# Substitutions in a minibinder designed against Dyella VirK

The target was the VirK protein of Dyella, possibly a single domain of it, and the binder was an 82-residue helical miniprotein. All structures and outcomes described here are computational predictions, with no experimental test behind them.

Target sequence: MHNYTAMRIMVLLGLALPAAGVSAQDTGGLRAKTFDTYNKIEKALENGQRLSVVLHFGGCDRTRSAAGGHVMLGRSDNHGGLPIQDFMILPDHIAFSLVHTTVDADNNIVYEFNRYKVSPTGTGSTSSAKVEMSTYSWKAGEMQAQPVTSYTCDTGGGGADFTG

Starting binder sequence: MKMPQSELDELEKLVNKLEKAFKKKYANNPKKAASYLKAIKKGKSILKEAKKNGGEVDEAEFGTLMFFYFSGPDILESLELS

The site lay mainly on target strands and adjoining loops. It combined nonpolar and aromatic residues (M88, L90, A95, Y111, F113, Y136, W138) with charged ones (D86, D92, R115). The binder's third helix made most of the initial contacts. Each candidate was built on, and compared with, the best design so far, termed the reference.

## F22V

F22V lowered predicted affinity. In the binder's first helix, F22 had rested against target M88, whereas valine made no stable contact, probably because it was too short to reach. Binder S82 also lost target P91. The starting design remained the reference.

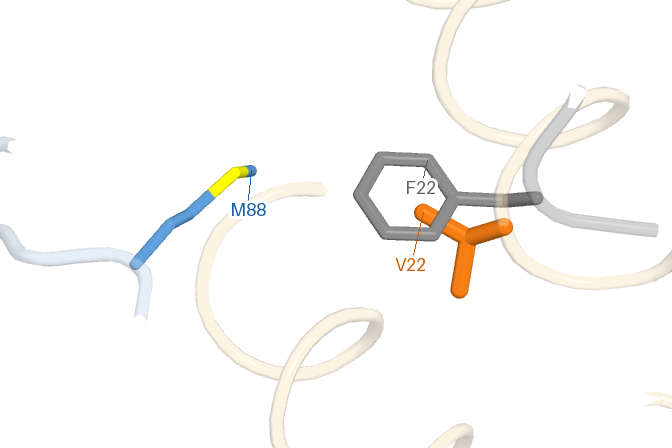
F22V beside target M88, with the old side chain in gray, the new one in orange and target residues in blue. The close-ups each come from a single predicted structure, whose polar contacts are dashed; only those that persist from model to model count as bonds in the text.

## E7M

The predicted effect of E7M was strongly positive. The first-helix glutamate had made no lasting contact, but methionine packed against target M143. A flexible, nonpolar side chain plausibly suited this loop methionine better than a carboxylate did. This candidate became the reference.

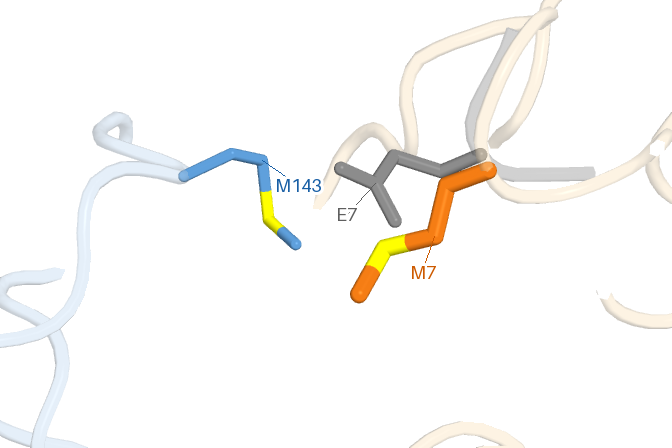
E7M and target M143.

## M3W

With M3W, predicted affinity was lower. M3, in the binder's N-terminal loop, had only grazed target M143, and tryptophan packed against it. The added contact did not explain the decline, and M3 was retained.

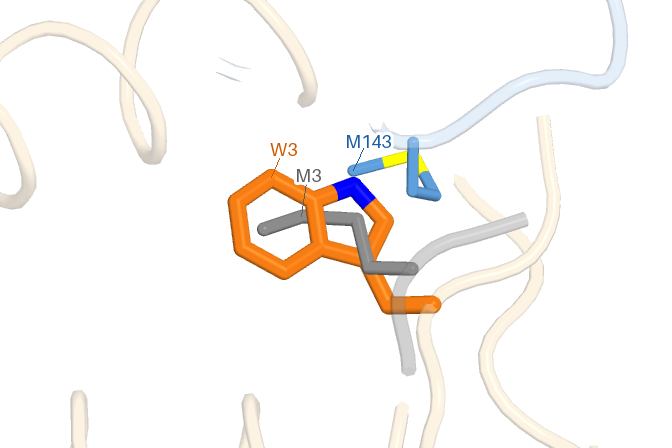
M3W and target M143.

## K25R, E59R and I75A

Together, K25R, E59R and I75A raised predicted affinity. In the first helix, R25 settled against target P91, which lysine had hardly reached. In the third, R59 kept a hydrogen bond to target T101 and exchanged packing on V99 and H100 for Y111. A75 kept target L90 and contacted M88 instead of A95. The individual contributions could not be separated, and all three were carried into the new reference.

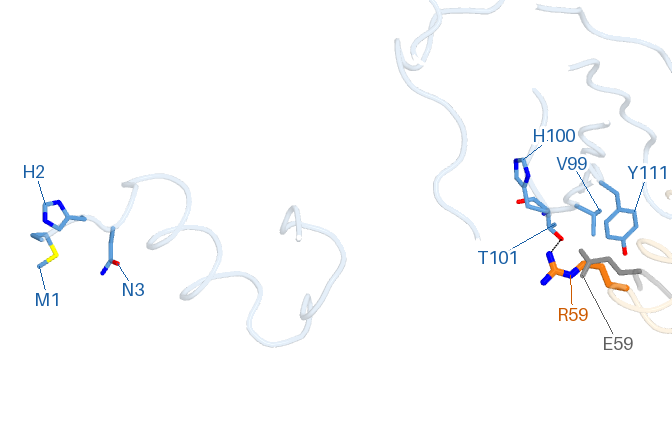
E59R with target V99, H100, T101 and Y111.

## F22M, R25T, K42H and M66F

The combination of F22M, R25T, K42H and M66F had a negative predicted effect. M22 lost target M88 and L90, T25 scarcely reached P91, and H42 replaced a salt bridge to D86 with a hydrogen bond. F66 gave up target W138 but added S97, Y136 and M143. The losses may have outweighed this broader packing, and the reference was kept.

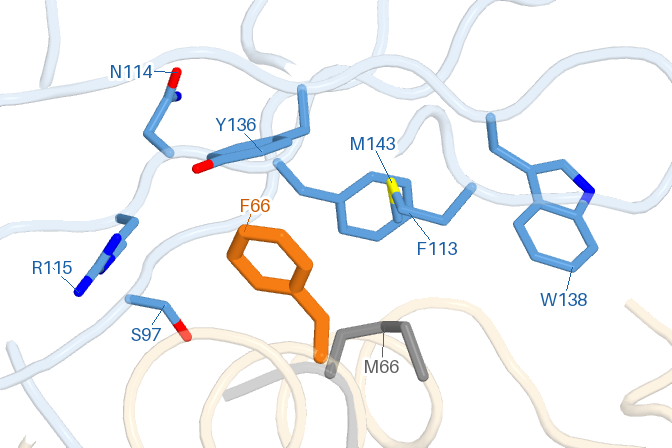
M66F among target S97, F113, Y136, W138 and M143.

## A39L, M66Q, F67V and F68V

Predicted affinity fell with A39L, M66Q, F67V and F68V. In the second helix, L39 gained packing on target D86, F87 and M88. In the third, Q66 lost target W138, V67 lost F87, M88 and A95, and V68 lost M88. Thinner nonpolar coverage of the strands was a likely cause. None was retained.

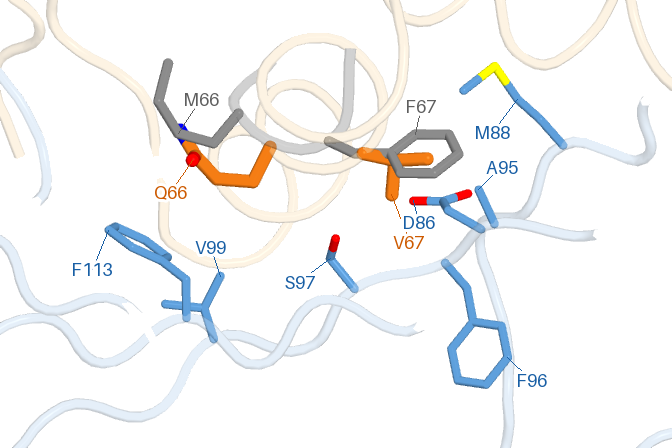
F67V and M66Q with target M88, A95, F96, S97 and F113.

## K32F, F67S and L79A

K32F, F67S and L79A gave a strongly negative predicted effect. The candidate could not be placed reliably on the target, so its contacts were unknown. In the reference, which was kept, K32 formed a salt bridge with target E46, F67 covered the patch around M88 and A95, and L79 lay against L90 and P91. The replacements lacked the charge or bulk for those roles.

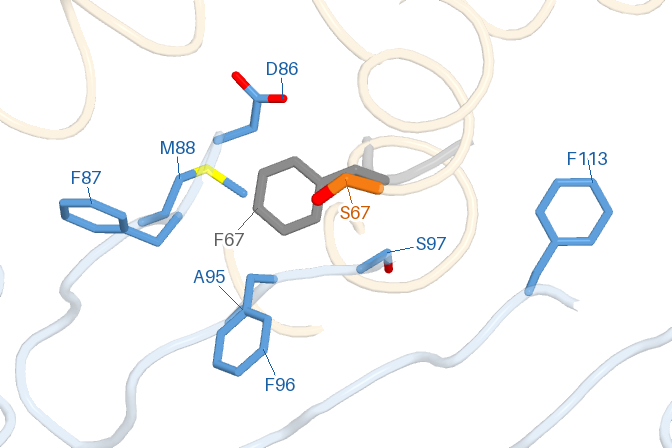
F67S with target D86, F87, M88, A95, F96 and S97.

## S71N

S71N reduced predicted affinity. The third-helix serine had only brushed the target, while asparagine packed on target A95 and hydrogen-bonded to R115. However, binder F67 lost target A95, F68 lost M88 and K42 lost packing on D86. The larger side chain may have displaced its neighbors, and S71 was retained.

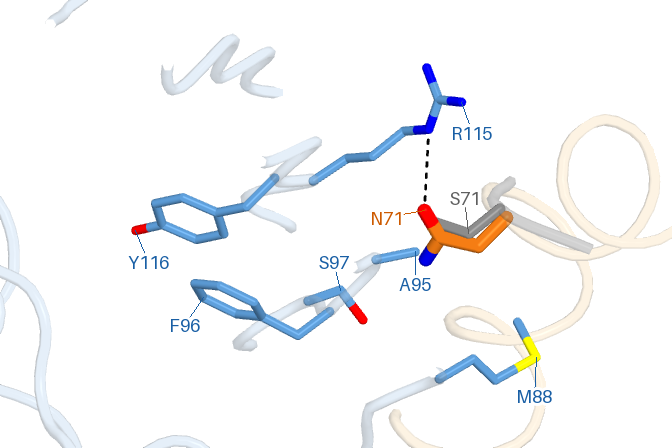
S71N with target M88, A95 and R115.

## R25Q, A75P and L79M

With R25Q, A75P and L79M, predicted affinity was much lower, and the binding mode was uncertain. The original residues had together covered target M88, L90 and P91. Proline lacks the backbone NH needed within a helix and may have distorted the third one, although it was not tested alone. The reference stood.

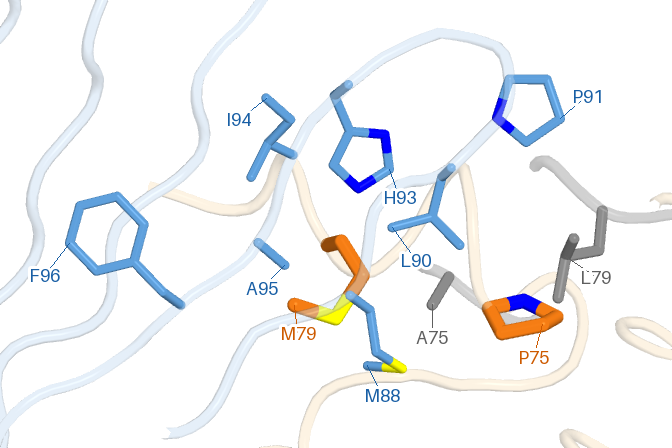
L79M and A75P near target M88, L90 and P91, with the variant superposed on the reference pose.

## F70Y

The predicted effect of F70Y was essentially neutral. Tyrosine preserved packing on target F113 and Y136 and the backbone hydrogen bond to R115, while trading packing on R115 for W138. The shared ring appeared sufficient in this aromatic patch, with no evident benefit from the hydroxyl. F70 was kept.

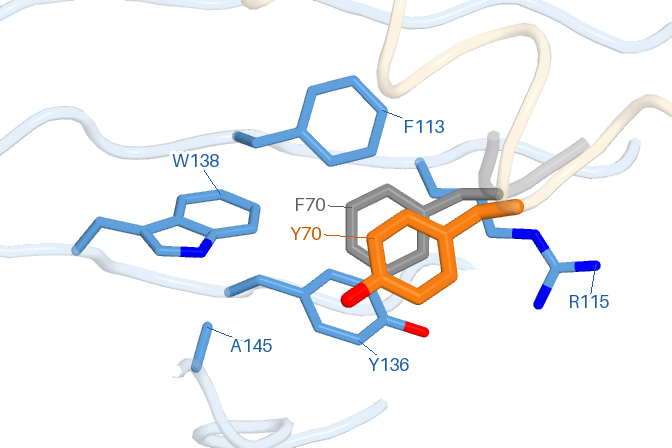
F70Y with target F113, R115, Y136 and W138.

## P4V, A39S, M66A and A75D

P4V, A39S, M66A and A75D sharply lowered predicted affinity. Position 4 still had no stable contact, S39 hydrogen-bonded to the backbone of target F87, and A66 still touched F113 and W138. D75 added a hydrogen bond to target H93 and a salt bridge to R115, but sat against nonpolar M88 and L90, where shielding a charge from water may have been costly. Binder F70 also lost its hydrogen bond to target R115. The reference was unchanged.

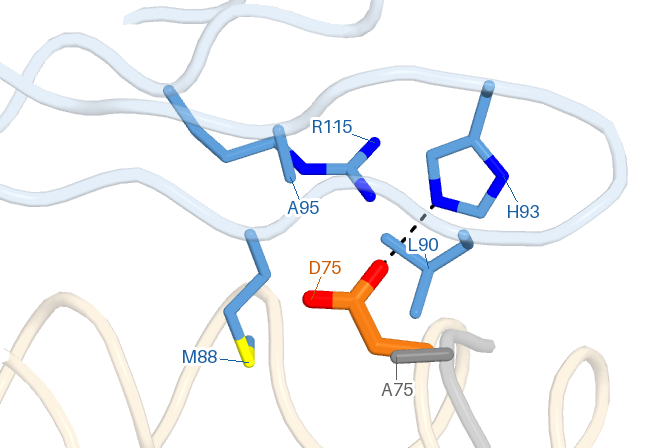
A75D with target M88, L90, H93 and R115.

## M1K, A39S and F70Y

M1K, A39S and F70Y left predicted affinity about the same. K1 stayed on target Y111 and added hydrogen bonds to the backbone of K139 and E142. S39 again bonded to the target F87 backbone, and Y70 behaved as before. The extra bonds, perhaps merely replacing bonds to water, brought no net gain, and the candidate was not adopted.

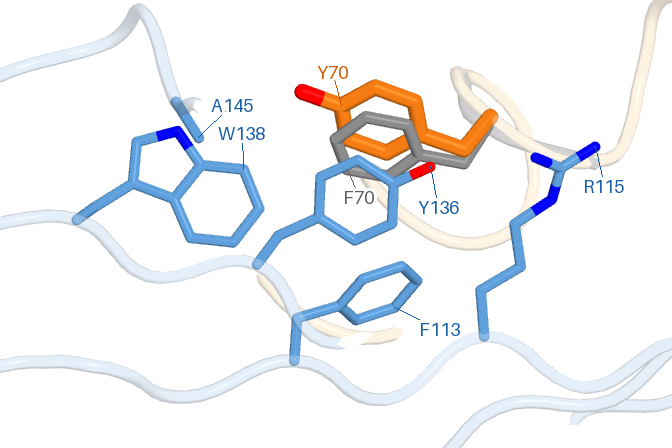
F70Y with target F113, R115, Y136 and W138.

## R25W, R59M, F67L and F70W

For R25W, R59M, F67L and F70W, the predicted effect was negative. W25 added target L90 and a hydrogen bond to the I89 backbone, but nearby binder F22 lost M88 and L90, suggesting competition for that surface. M59 gained target V99 and H100 while losing the T101 hydrogen bond, L67 lost S97, and W70 reached A145. No single cause was established, and the reference was kept.

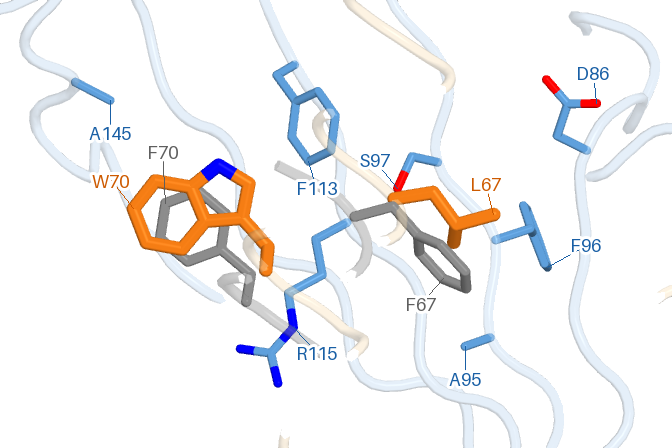
F67L and F70W with target A95, F96, S97, F113, R115 and A145.

## R59Y, A75L and S78A

Predicted affinity dropped markedly with R59Y, A75L and S78A. Y59 packed on target V99 and Y111 without bonding to T101, and A78 lost the hydrogen bond to D92. L75, despite its size, kept target L90 but not M88, while binder F67 lost target D86 and F87. Missing polar anchors and a shifted helix may both have contributed. None was carried forward.

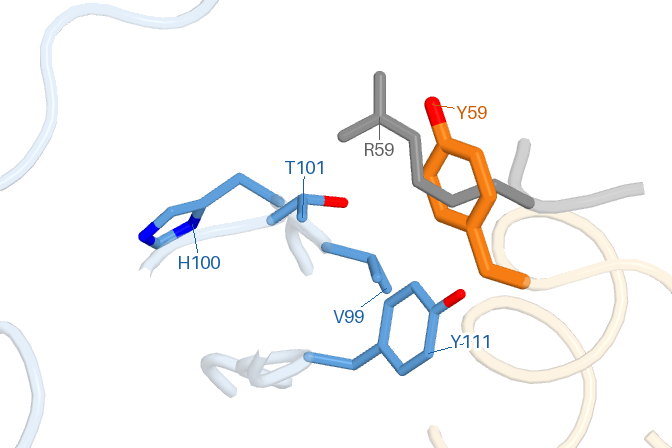
R59Y with target V99, H100, T101 and Y111.

## K32R, F67G and S82Y

K32R, F67G and S82Y had a large negative predicted effect. R32 formed salt bridges with target E42 and E46, and Y82 packed on P91 and D92. G67, however, barely met the target. Losing the central ring, together with glycine's weak helix propensity, probably outweighed these peripheral gains. The reference stayed in place.

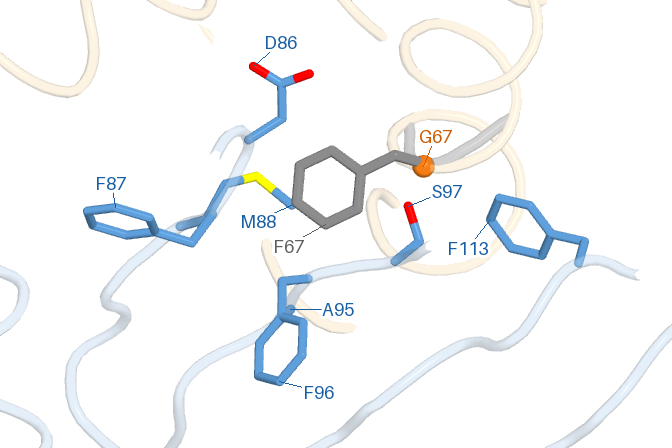
F67G with target F87, M88, A95, F96, S97 and F113.

## F22Y, S35D, G63R and F67Y

F22Y, S35D, G63R and F67Y gave much lower predicted affinity. Y22 and Y67 kept most of their packing and hydrogen-bonded to the target backbone at I89 and M88, respectively. R63 bonded to target Q85, paired with D86 and touched V99. D35 lost serine's hydrogen bond to the backbone of target E46, whose side chain may have repelled it. The contacts did not readily explain so large a decline, and the candidate was set aside.

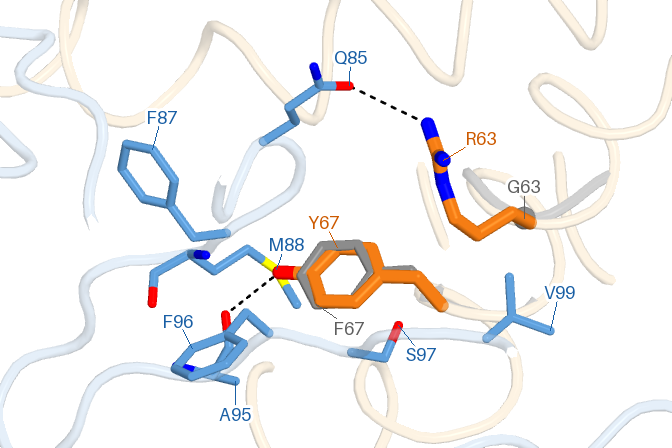
F67Y and G63R with target Q85, M88, F96, S97 and V99, with the reference binder superposed on the new pose.

## M1P, A39L, F62L and G63N

The predicted effect of M1P, A39L, F62L and G63N was positive. P1 added target W138 and A140 to its contact with Y111, and binder K2 and P4 engaged target G141, the former through a backbone hydrogen bond. L62 left target M143 and packed on Y111, F113 and W138. L39 met target D86 and N63 met V99, while binder K32 and Y36 lost packing on target E46. Closer seating around target W138 may have helped, though no substitution was isolated. All four were adopted.

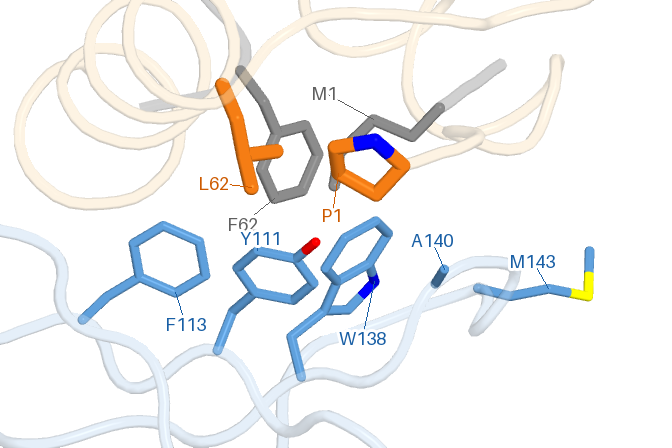
F62L and M1P with target Y111, F113, W138, A140 and M143.

## Resulting design

The best design overall carried M1P, E7M, K25R, A39L, E59R, F62L, G63N and I75A. Its interface was modelled with confidence, and its predicted affinity was far higher than that of the starting binder.

Final binder sequence: PKMPQSMLDELEKLVNKLEKAFKKRYANNPKKAASYLKLIKKGKSILKEAKKNGGEVDRAELNTLMFFYFSGPDALESLELS

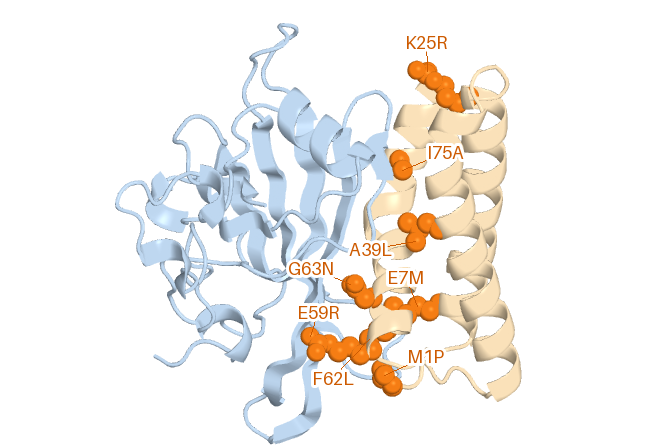
The final complex, with the target in pale blue, the binder in pale orange and side chains that differ from the start as orange spheres.

## What the predictions favored

The predictions favored continuous nonpolar coverage of the target strands. Binder F67 lay over target M88 and A95 to S97, and every candidate replacing it fared worse, although each carried other substitutions. F22 covered target M88 and L90, and phenylalanine or tyrosine at binder position 70 suited target F113 and Y136. Binder L62 and M66 packed on target F113, and A75 and L79 on L90. The clearest single gain came from methionine at binder position 7, beside target M143.

Polar contacts bordered this core. In the final model, binder K42 paired with target D86, D74 with R115 and K117, and S78 with D92, while R59 bonded to the V99 backbone.

The predictions disfavored valine at binder position 22, tryptophan at 3 and asparagine at 71. With less certainty, they also disfavored small residues at 67 and proline, aspartate or leucine at 75. Added hydrogen bonds and salt bridges were no reliable guide to improvement, particularly when existing packing was lost.